# Tuning a nanobody against 8-oxo-dGTP diphosphatase

The target is 8-oxo-dGTP diphosphatase from Legionellales: MASTSQVSVAIGVIRQDASILVTRRLPSVDCPNLWEFPGGKMQQHETVEAGLARELYEEINIQVVSCRPVVQFRHVYSHAIVTAYVYLIQHYLGEPKSIEGQQMQWVTLEEILDLNMLDANKVIISQL

The starting binder is a nanobody, numbered sequentially along its chain: EVQLVESGGGVVQPGGSLRLSCAASGSTISNAFLAWYRQAPGKQRELVALILKNGRAASADSVKGRFTISRVNAKDTVYLQMNSLRPEDTALYYCYMLRIERGEFSQYWGQGTLVTVSS

In silico complex, binder last:
């Protein structure tokens, strides 16, 4: 019986006025060069809030102060089932900057229409 | 079963207007993300406009200021008002709906309605 890997990811919606922060996946990773919301895989034993805080610090150098859930959804990719936990970052310290080399951009809803994004990001956009 | 049926396409002269309609059956649209896409011959399908369940809407740069998406939840219908039409707007226009139920999402597409802009 073939096993399907299961992955939990924490995703942060970060707003500044009418704009939302997006990052572009590196050329060296799966689904390269697509735009996404910042976040990443949760480690074992992490709460969603803890995993989200760690990922956002590692990727964009912010310290999450408060956040709240927006949506949780599951999506089946080729050989992986991904459960996404999407949170709104209500307050954070620091100025976002790319730590891992990804392009980073503040975008309005209209600007998102012209970006090449992962299909599952439509779920997140639907909640904005 | 959920179905989306587009209507309102046709042939129009440059500078003209059309209003596309998309009626949903088998589901309400009140909690749905709705959009219009188009596909011109030989081109990839592209997002034209979207409208969120809370009424926030956005249009692609190529149609900004000319196309307006709207929704009437009581009729389970989404519209695309197309003004100042240009030959490059010639395409098959598709209605799109995304719903999230119990942590899973479902996507629905209409069959498309053809818009031809020619003199």
């Amino acid at each position: 019986m073939a096993s399907t890997s299961q992955v939990s990811v924490a995703i942060g919606v970060i707003r500044q006025d009418a704009s939302i922060l997006v990052t572009r996946r590196l050329p060296s990773v799966d689904c390269p060069n697509l735009w996404e919301f910042p976040g990443g895989k949760m480690q074992q034993h992490e709460t969603v809030e803890a995993g989200l805080a760690r990922e956002l610090y590692e990727e964009i150098n912010i310290q999450v102060v408060s956040c709240r859930p927006v949506v949780q959804f599951r999506h089946v990719y080729s050989h992986a089932i991904v459960t996404a936990y999407v949170y709104l970052i209500q307050h954070y310290l620091g100025e976002p900057k790319s730590i891992e080399g990804q392009q980073m951009q503040w975008v309005t809803l209209e600007e998102i229409l012209d970006l090449n994004m992962l299909d599952a990001n439509k779920v997140i956009i639907s909640q904005l | 079963e959920v179905q989306l049926v587009e209507s309102g396409g046709g042939v129009v002269q440059p500078g003209g207007s059309l209003r596309l309609s998309c009626a949903a059956s088998g589901s309400t649209i009140s909690n749905a993300f709705l959009a219009w896409y188009r596909q011109a011959p030989g081109k990839q399908r592209e997002l034209v406009a979207l409208i969120l369940k809370n009424g926030r809407a956005a249009s692609a740069d190529s149609v900004k200021g000319r196309f307006t998406i709207s929704r009437v939840n009581a009729k389970d219908t989404v519209y695309l008002q197309m003004n100042s039409l240009r030959p490059e707007d010639t395409a098959l226009y598709y209605c799109y709906m995304l719903r999230i139920e119990r942590g899973e999402f479902s996507q629905y597409w209409g069959q498309g309605t053809l818009v031809t802009v020619s003199s």

The site has a helical part, including target Leu109, Leu113 and Lys122 to Ser126, and a strand running from Val71 to His75. The nanobody's CDR1, CDR2 and nearby framework lie against the helices, while CDR3 reaches from target Val123 to the strand.

All structures and binding effects here come from computation, not experiment. Each mutant is compared with the parent sequence, meaning the best design so far.

## Glycine 103 to valine

This CDR3 change is predicted to strengthen binding. Gly103 makes a backbone hydrogen bond with target Arg74. Valine keeps it and adds packing against target Gln72, and its branched side chain probably suits this strand-like pairing. Binder Ile100 also gains contact with target Val71, although in CDR2, Leu52 leaves target Ile125 and Asn54 loses its hydrogen bond to the target's Leu128 backbone. The mutant becomes the parent sequence.

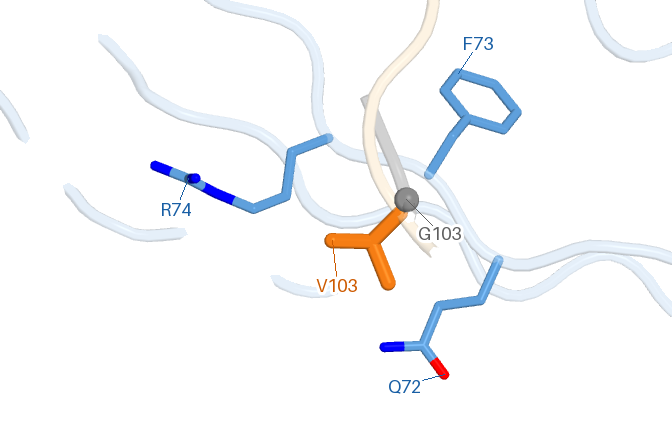
Glycine 103 to valine beside target Gln72, Phe73 and Arg74, with the old residue gray, the new one orange and the target blue. Throughout, dashed lines are the polar contacts of just the one model drawn; the discussion ignores those that don't recur across predictions.

## Arginine 102 to phenylalanine

Predicted binding is essentially unchanged by this CDR3 substitution. Both side chains only graze target Gln72, so the ring apparently finds little to pack against. Binder Glu104 loses its salt bridge with target Arg74, with no evident net cost. Arg102 stays.

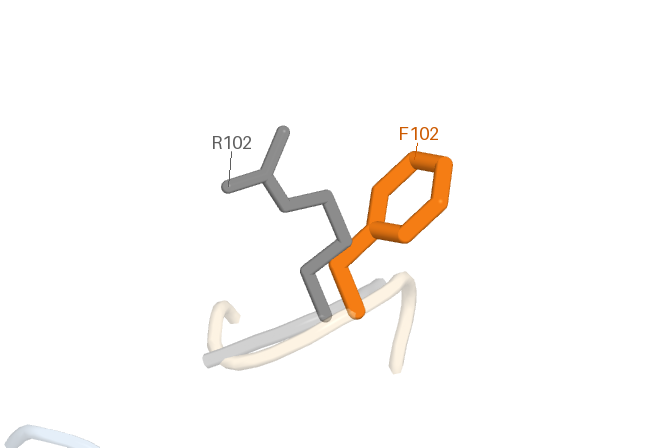
Arginine 102 to phenylalanine, with no target residue near enough to draw.

## Leucine 98 to glutamate

This CDR3 change is predicted to weaken binding greatly, and no reliable complex emerges. Leu98 lightly touches target Lys122, Val123 and Ser126. Glutamate might seem a partner for the lysine, but a charge beside Val123 probably gives up water without enough compensation. Leucine remains.

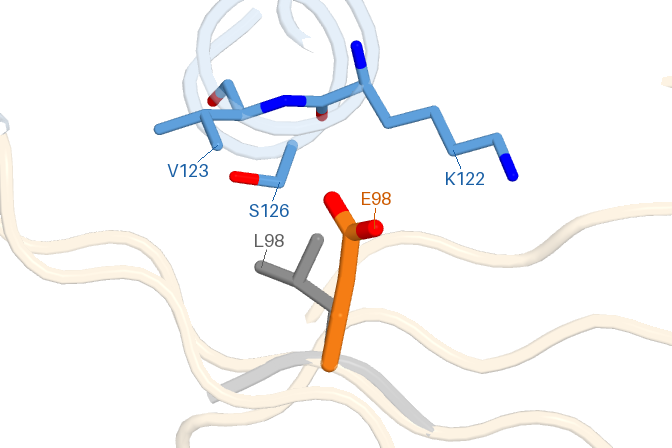
Leucine 98 to glutamate, overlaid on the parent pose, near target Lys122, Val123 and Ser126.

## Leucine 50 to tyrosine, leucine 52 to isoleucine, tyrosine 96 to leucine, leucine 98 to tyrosine

Together, these changes are predicted to weaken binding sharply, leaving the pose uncertain. In the parent, CDR2's Leu50 covers target Leu109 and Leu113, and Leu52 meets target Leu109, Ser126 and Leu128. Tyr96 and Leu98 in CDR3 brush target Lys122. Reshaping so much of the surface may spoil the fit, but no single change can be blamed. None is kept.

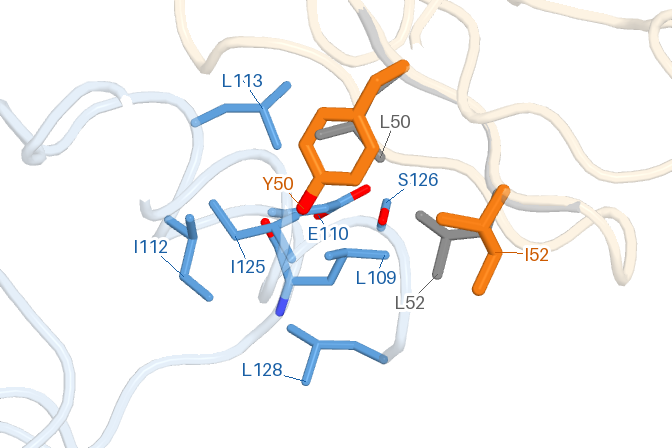
Leucine 50 to tyrosine and leucine 52 to isoleucine, overlaid on the parent pose, near target Leu109, Leu113 and Leu128.

## Leucine 52 to phenylalanine, asparagine 54 to aspartate, valine 103 to glycine, glutamine 107 to histidine

This mutant is predicted to weaken binding severely, and its placement is unresolved. It removes Val103's packing on target Gln72 and enlarges residue 52 beside target Leu109. Binder Asn54 and Gln107 had only slight contact with target Leu128 and Lys122, respectively. Losing the valine probably contributes, though the effects cannot be separated. The parent stands.

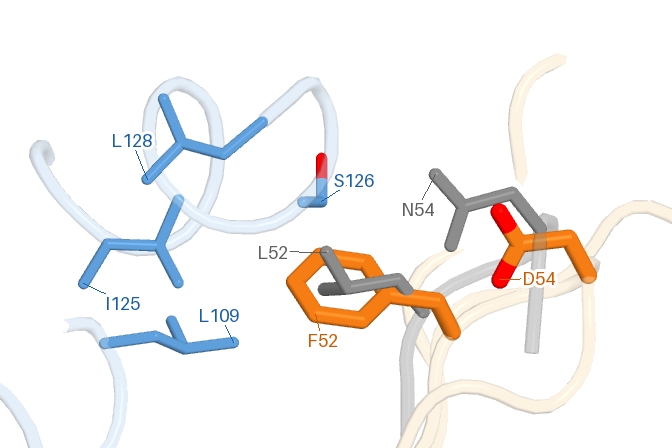
Leucine 52 to phenylalanine and asparagine 54 to aspartate near target Leu109, Ile125, Ser126 and Leu128.

## Alanine 58 to aspartate

On its own, this CDR2 change is predicted to weaken binding drastically, with no dependable pose. Ala58 rests against target Leu109, Glu110 and Leu113. Aspartate would bring extra bulk and a negative charge up to greasy leucines and another acid, a likely mismatch in both size and chemistry. Alanine stays.

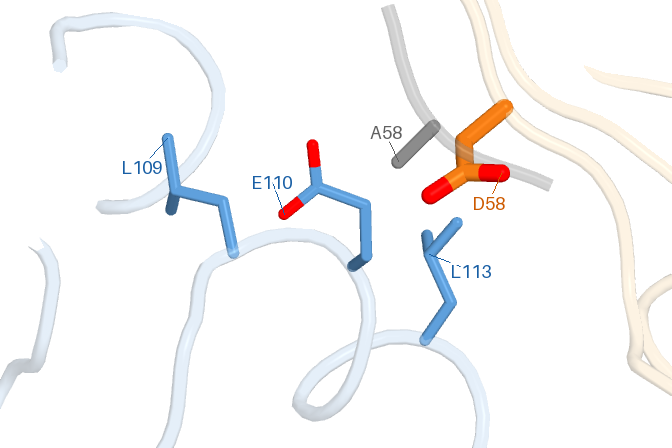
Alanine 58 to aspartate beside target Leu109, Glu110 and Leu113.

## Phenylalanine 33 to leucine, leucine 50 to histidine, tyrosine 96 to asparagine, arginine 102 to lysine

The combination is predicted to weaken binding greatly and yields no convincing complex. It removes CDR1's Phe33 ring from target Ser126 and puts a polar histidine where Leu50 covered target Leu109 and Leu113. Either could matter more than the changes at binder positions 96 and 102, where contact was faint, but none is isolated. The mutant is dropped.

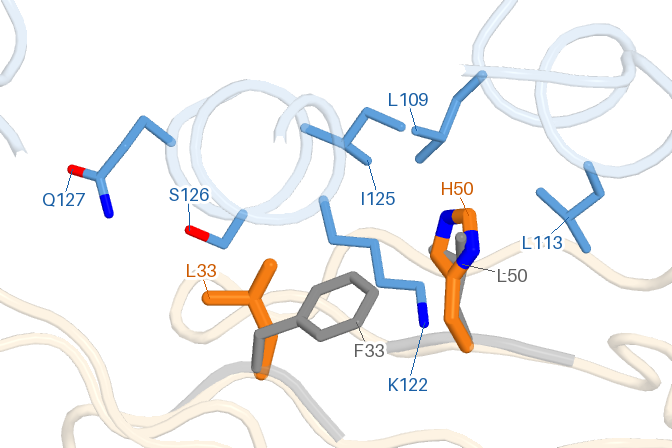
Leucine 50 to histidine and phenylalanine 33 to leucine, overlaid on the parent pose, near target Leu109, Leu113 and Ser126.

## Phenylalanine 105 to tyrosine

Adding this hydroxyl in CDR3 is predicted to strengthen binding. Phe105 packs against target Phe73, His75 and Val123. Tyrosine preserves that packing and adds a hydrogen bond to His75, which likely explains the gain. This mutant is now the parent sequence.

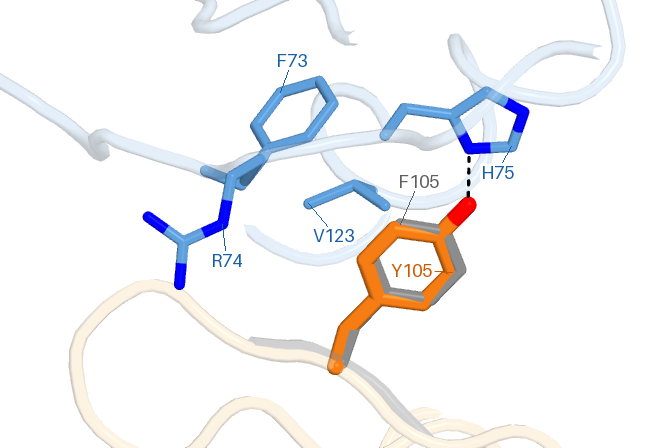
Phenylalanine 105 to tyrosine among target Phe73, Arg74, His75 and Val123.

## Leucine 50 to tyrosine, leucine 52 to phenylalanine, leucine 98 to isoleucine, tyrosine 105 to phenylalanine

This set is predicted to weaken binding. The binder still docks, with Tyr50 hydrogen bonding to target Glu110 and Ile98 packing on target Lys122, Val123 and Ser126. However, Phe105 cannot hydrogen bond to target His75, and binder residues 52, 56 and 58 all lose their packing on target Leu109. Framework Tyr37 trades its hydrogen bond with target Lys122 for one with the target's Leu113 backbone. The losses seem to outweigh the gains, and the parent is retained.

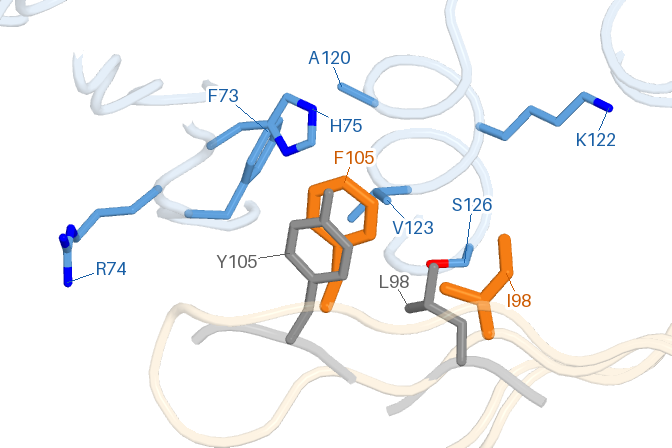
Tyrosine 105 to phenylalanine and leucine 98 to isoleucine near target Phe73, His75, Lys122 and Val123.

## Leucine 98 to arginine

Arginine here is predicted to weaken binding sharply, leaving no trustworthy pose. In the current parent, Leu98 packs on target Lys122 and Val123. Repulsion from the lysine is possible, but glutamate fared badly too, so lost nonpolar packing is the simpler inference. Leucine is kept.

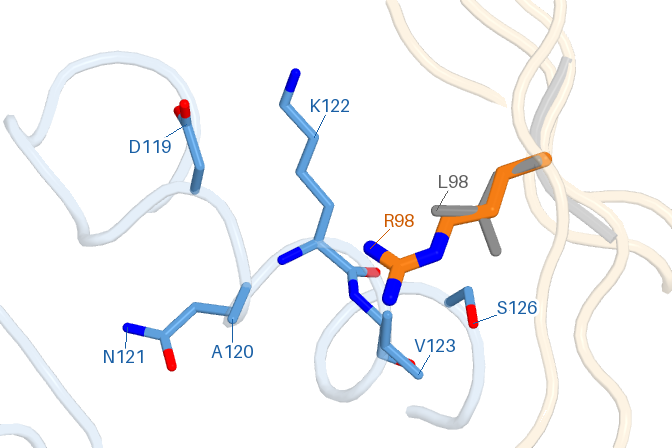
Leucine 98 to arginine, overlaid on the parent pose, near target Asp119, Lys122 and Val123.

## Leucine 52 to isoleucine, alanine 58 to leucine, arginine 102 to leucine, tyrosine 105 to isoleucine

These changes are predicted to weaken binding severely, and the complex becomes uncertain. Ile105 lacks the ring and hydroxyl that engaged target His75, while Leu58 may crowd target Leu109 and Leu113. The individual effects are unknown, but hydrophobicity alone appears insufficient. Nothing carries forward.

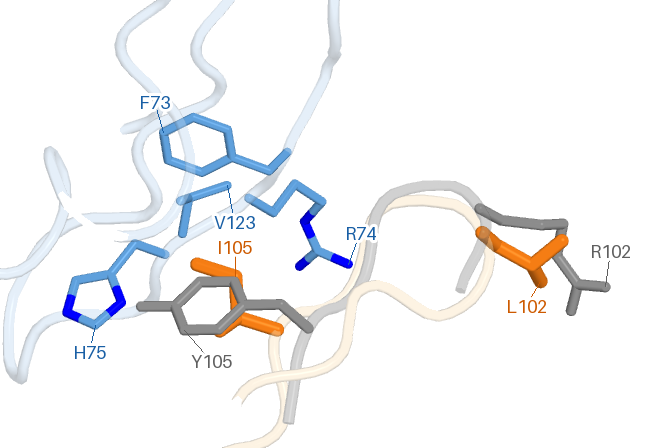
Tyrosine 105 to isoleucine and arginine 102 to leucine, with target Phe73, Arg74, His75 and Val123.

## Leucine 98 to serine

Serine is predicted to weaken binding greatly, again without a reliable pose. Small and uncharged, it should neither crowd nor repel target Lys122 and Val123. The result therefore suggests that leucine's nonpolar bulk is itself needed, and Leu98 stays.

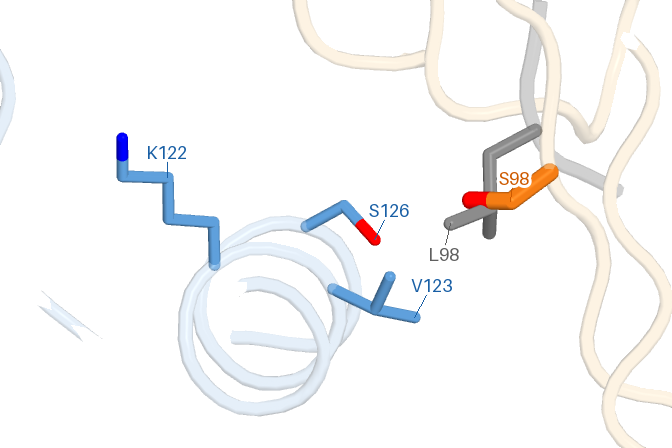
Leucine 98 to serine near target Lys122, Val123 and Ser126.

## Phenylalanine 33 to glutamate

This CDR1 change is predicted to weaken binding drastically, and no pose is well supported. Phe33 lies against target Ser126. Glutamate replaces a broad, flat surface with a charge that would probably be partly buried. Phenylalanine remains.

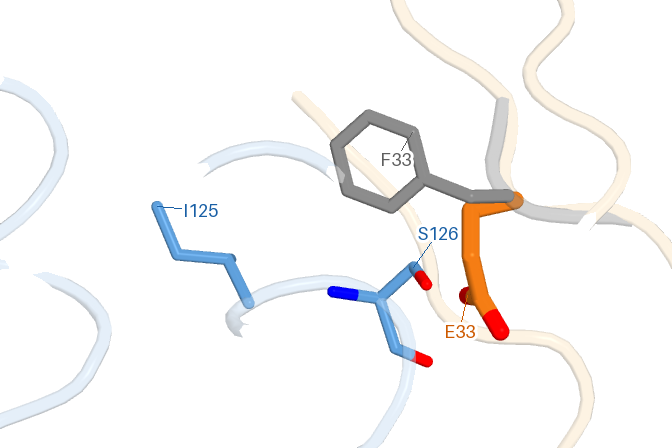
Phenylalanine 33 to glutamate, overlaid on the parent pose, near target Ile125 and Ser126.

## Leucine 50 to serine, lysine 53 to arginine, tyrosine 96 to leucine, tyrosine 105 to leucine

The mutant is predicted to weaken binding greatly. Its pose shifts and new contacts form: Arg53 hydrogen bonds to the target's Ser126 backbone, Leu96 meets target Asp119, and Leu105 uses its backbone to bond with target Arg74 and His75. Yet Ser50 leaves target Leu109 and only skims Leu113, which framework Leu47 also abandons, and Phe33 moves off target Ser126. Poorer cover of the target leucines may be the larger effect. The parent is unchanged.

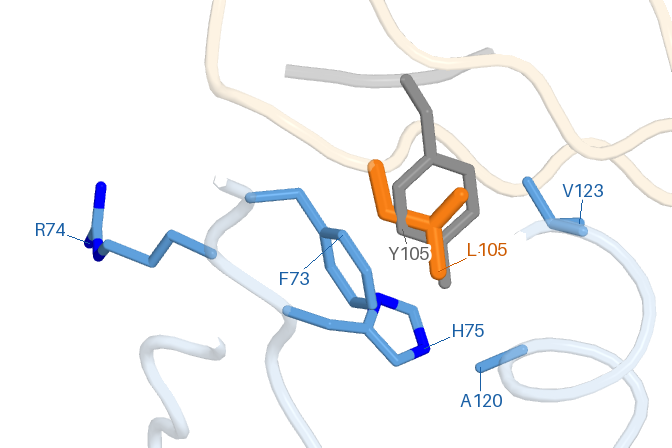
Tyrosine 105 to leucine among target Phe73, Arg74, His75, Ala120 and Val123.

## Isoleucine 29 to valine, asparagine 31 to glycine, lysine 53 to valine, arginine 102 to glycine

Together, these changes are predicted to strengthen binding. In CDR2, Lys53 only brushed target Gln127, whereas Val53 packs on target Ser126 and forms a backbone hydrogen bond with it. Binder Leu52 regains target Ile125, and framework Ala60 meets target Leu113 as Ala58 leaves it. Binder Tyr37 loses its hydrogen bond to target Lys122.

CDR1 positions 29 and 31 make no steady contact before or after, and Gly102 still only grazes target Gln72. Val53 is thus a plausible contributor, though it is never tested alone. All the changes are kept.

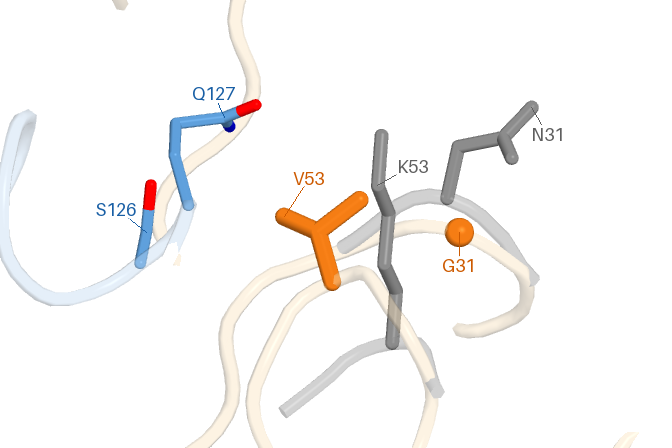
Lysine 53 to valine and asparagine 31 to glycine, with target Ser126 and Gln127.

## The resulting design

The best design carries Val29, Gly31, Val53, Gly102, Val103 and Tyr105. It is predicted to bind far more strongly than the starting nanobody, with a confidently modelled interface.

Its sequence is: EVQLVESGGGVVQPGGSLRLSCAASGSTVSGAFLAWYRQAPGKQRELVALILVNGRAASADSVKGRFTISRVNAKDTVYLQMNSLRPEDTALYYCYMLRIEGVEYSQYWGQGTLVTVSS

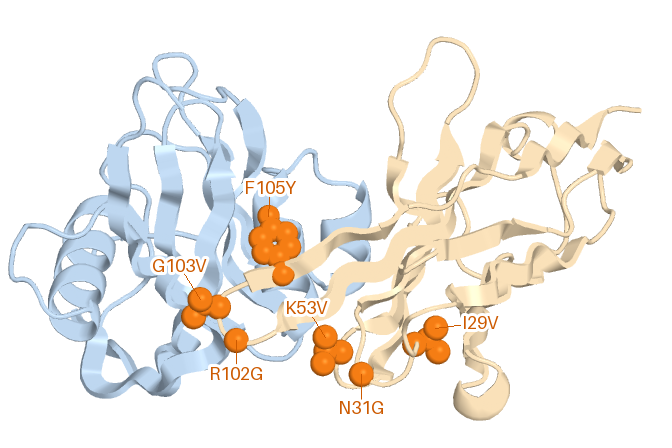
The whole final complex, with the target pale blue, the binder pale orange and side chains that differ from the start as orange spheres.

## What this target wants

Along the target strand, the predictions favor valine at binder position 103, packing on Gln72 while its backbone pairs with Arg74. They favor tyrosine at 105, with its ring against target Phe73 and Val123 and a hydrogen bond to His75.

On the helices, they favor well-fitted nonpolar side chains: Leu98 against target Lys122 and Val123, Phe33 against target Ile125 and Ser126, and a small Ala58 beside target Leu109 and Glu110. Binder Leu50 and Leu52 cover target Leu113 and Leu109, and Val53 meets target Ser126, although the evidence for these comes from combined changes. Binder position 102 appears tolerant.

The predictions disfavor acids at binder positions 33 and 58, and charged or small polar residues at 98. They also suggest avoiding new hydrogen bonds that come at the expense of packing on the target's leucines.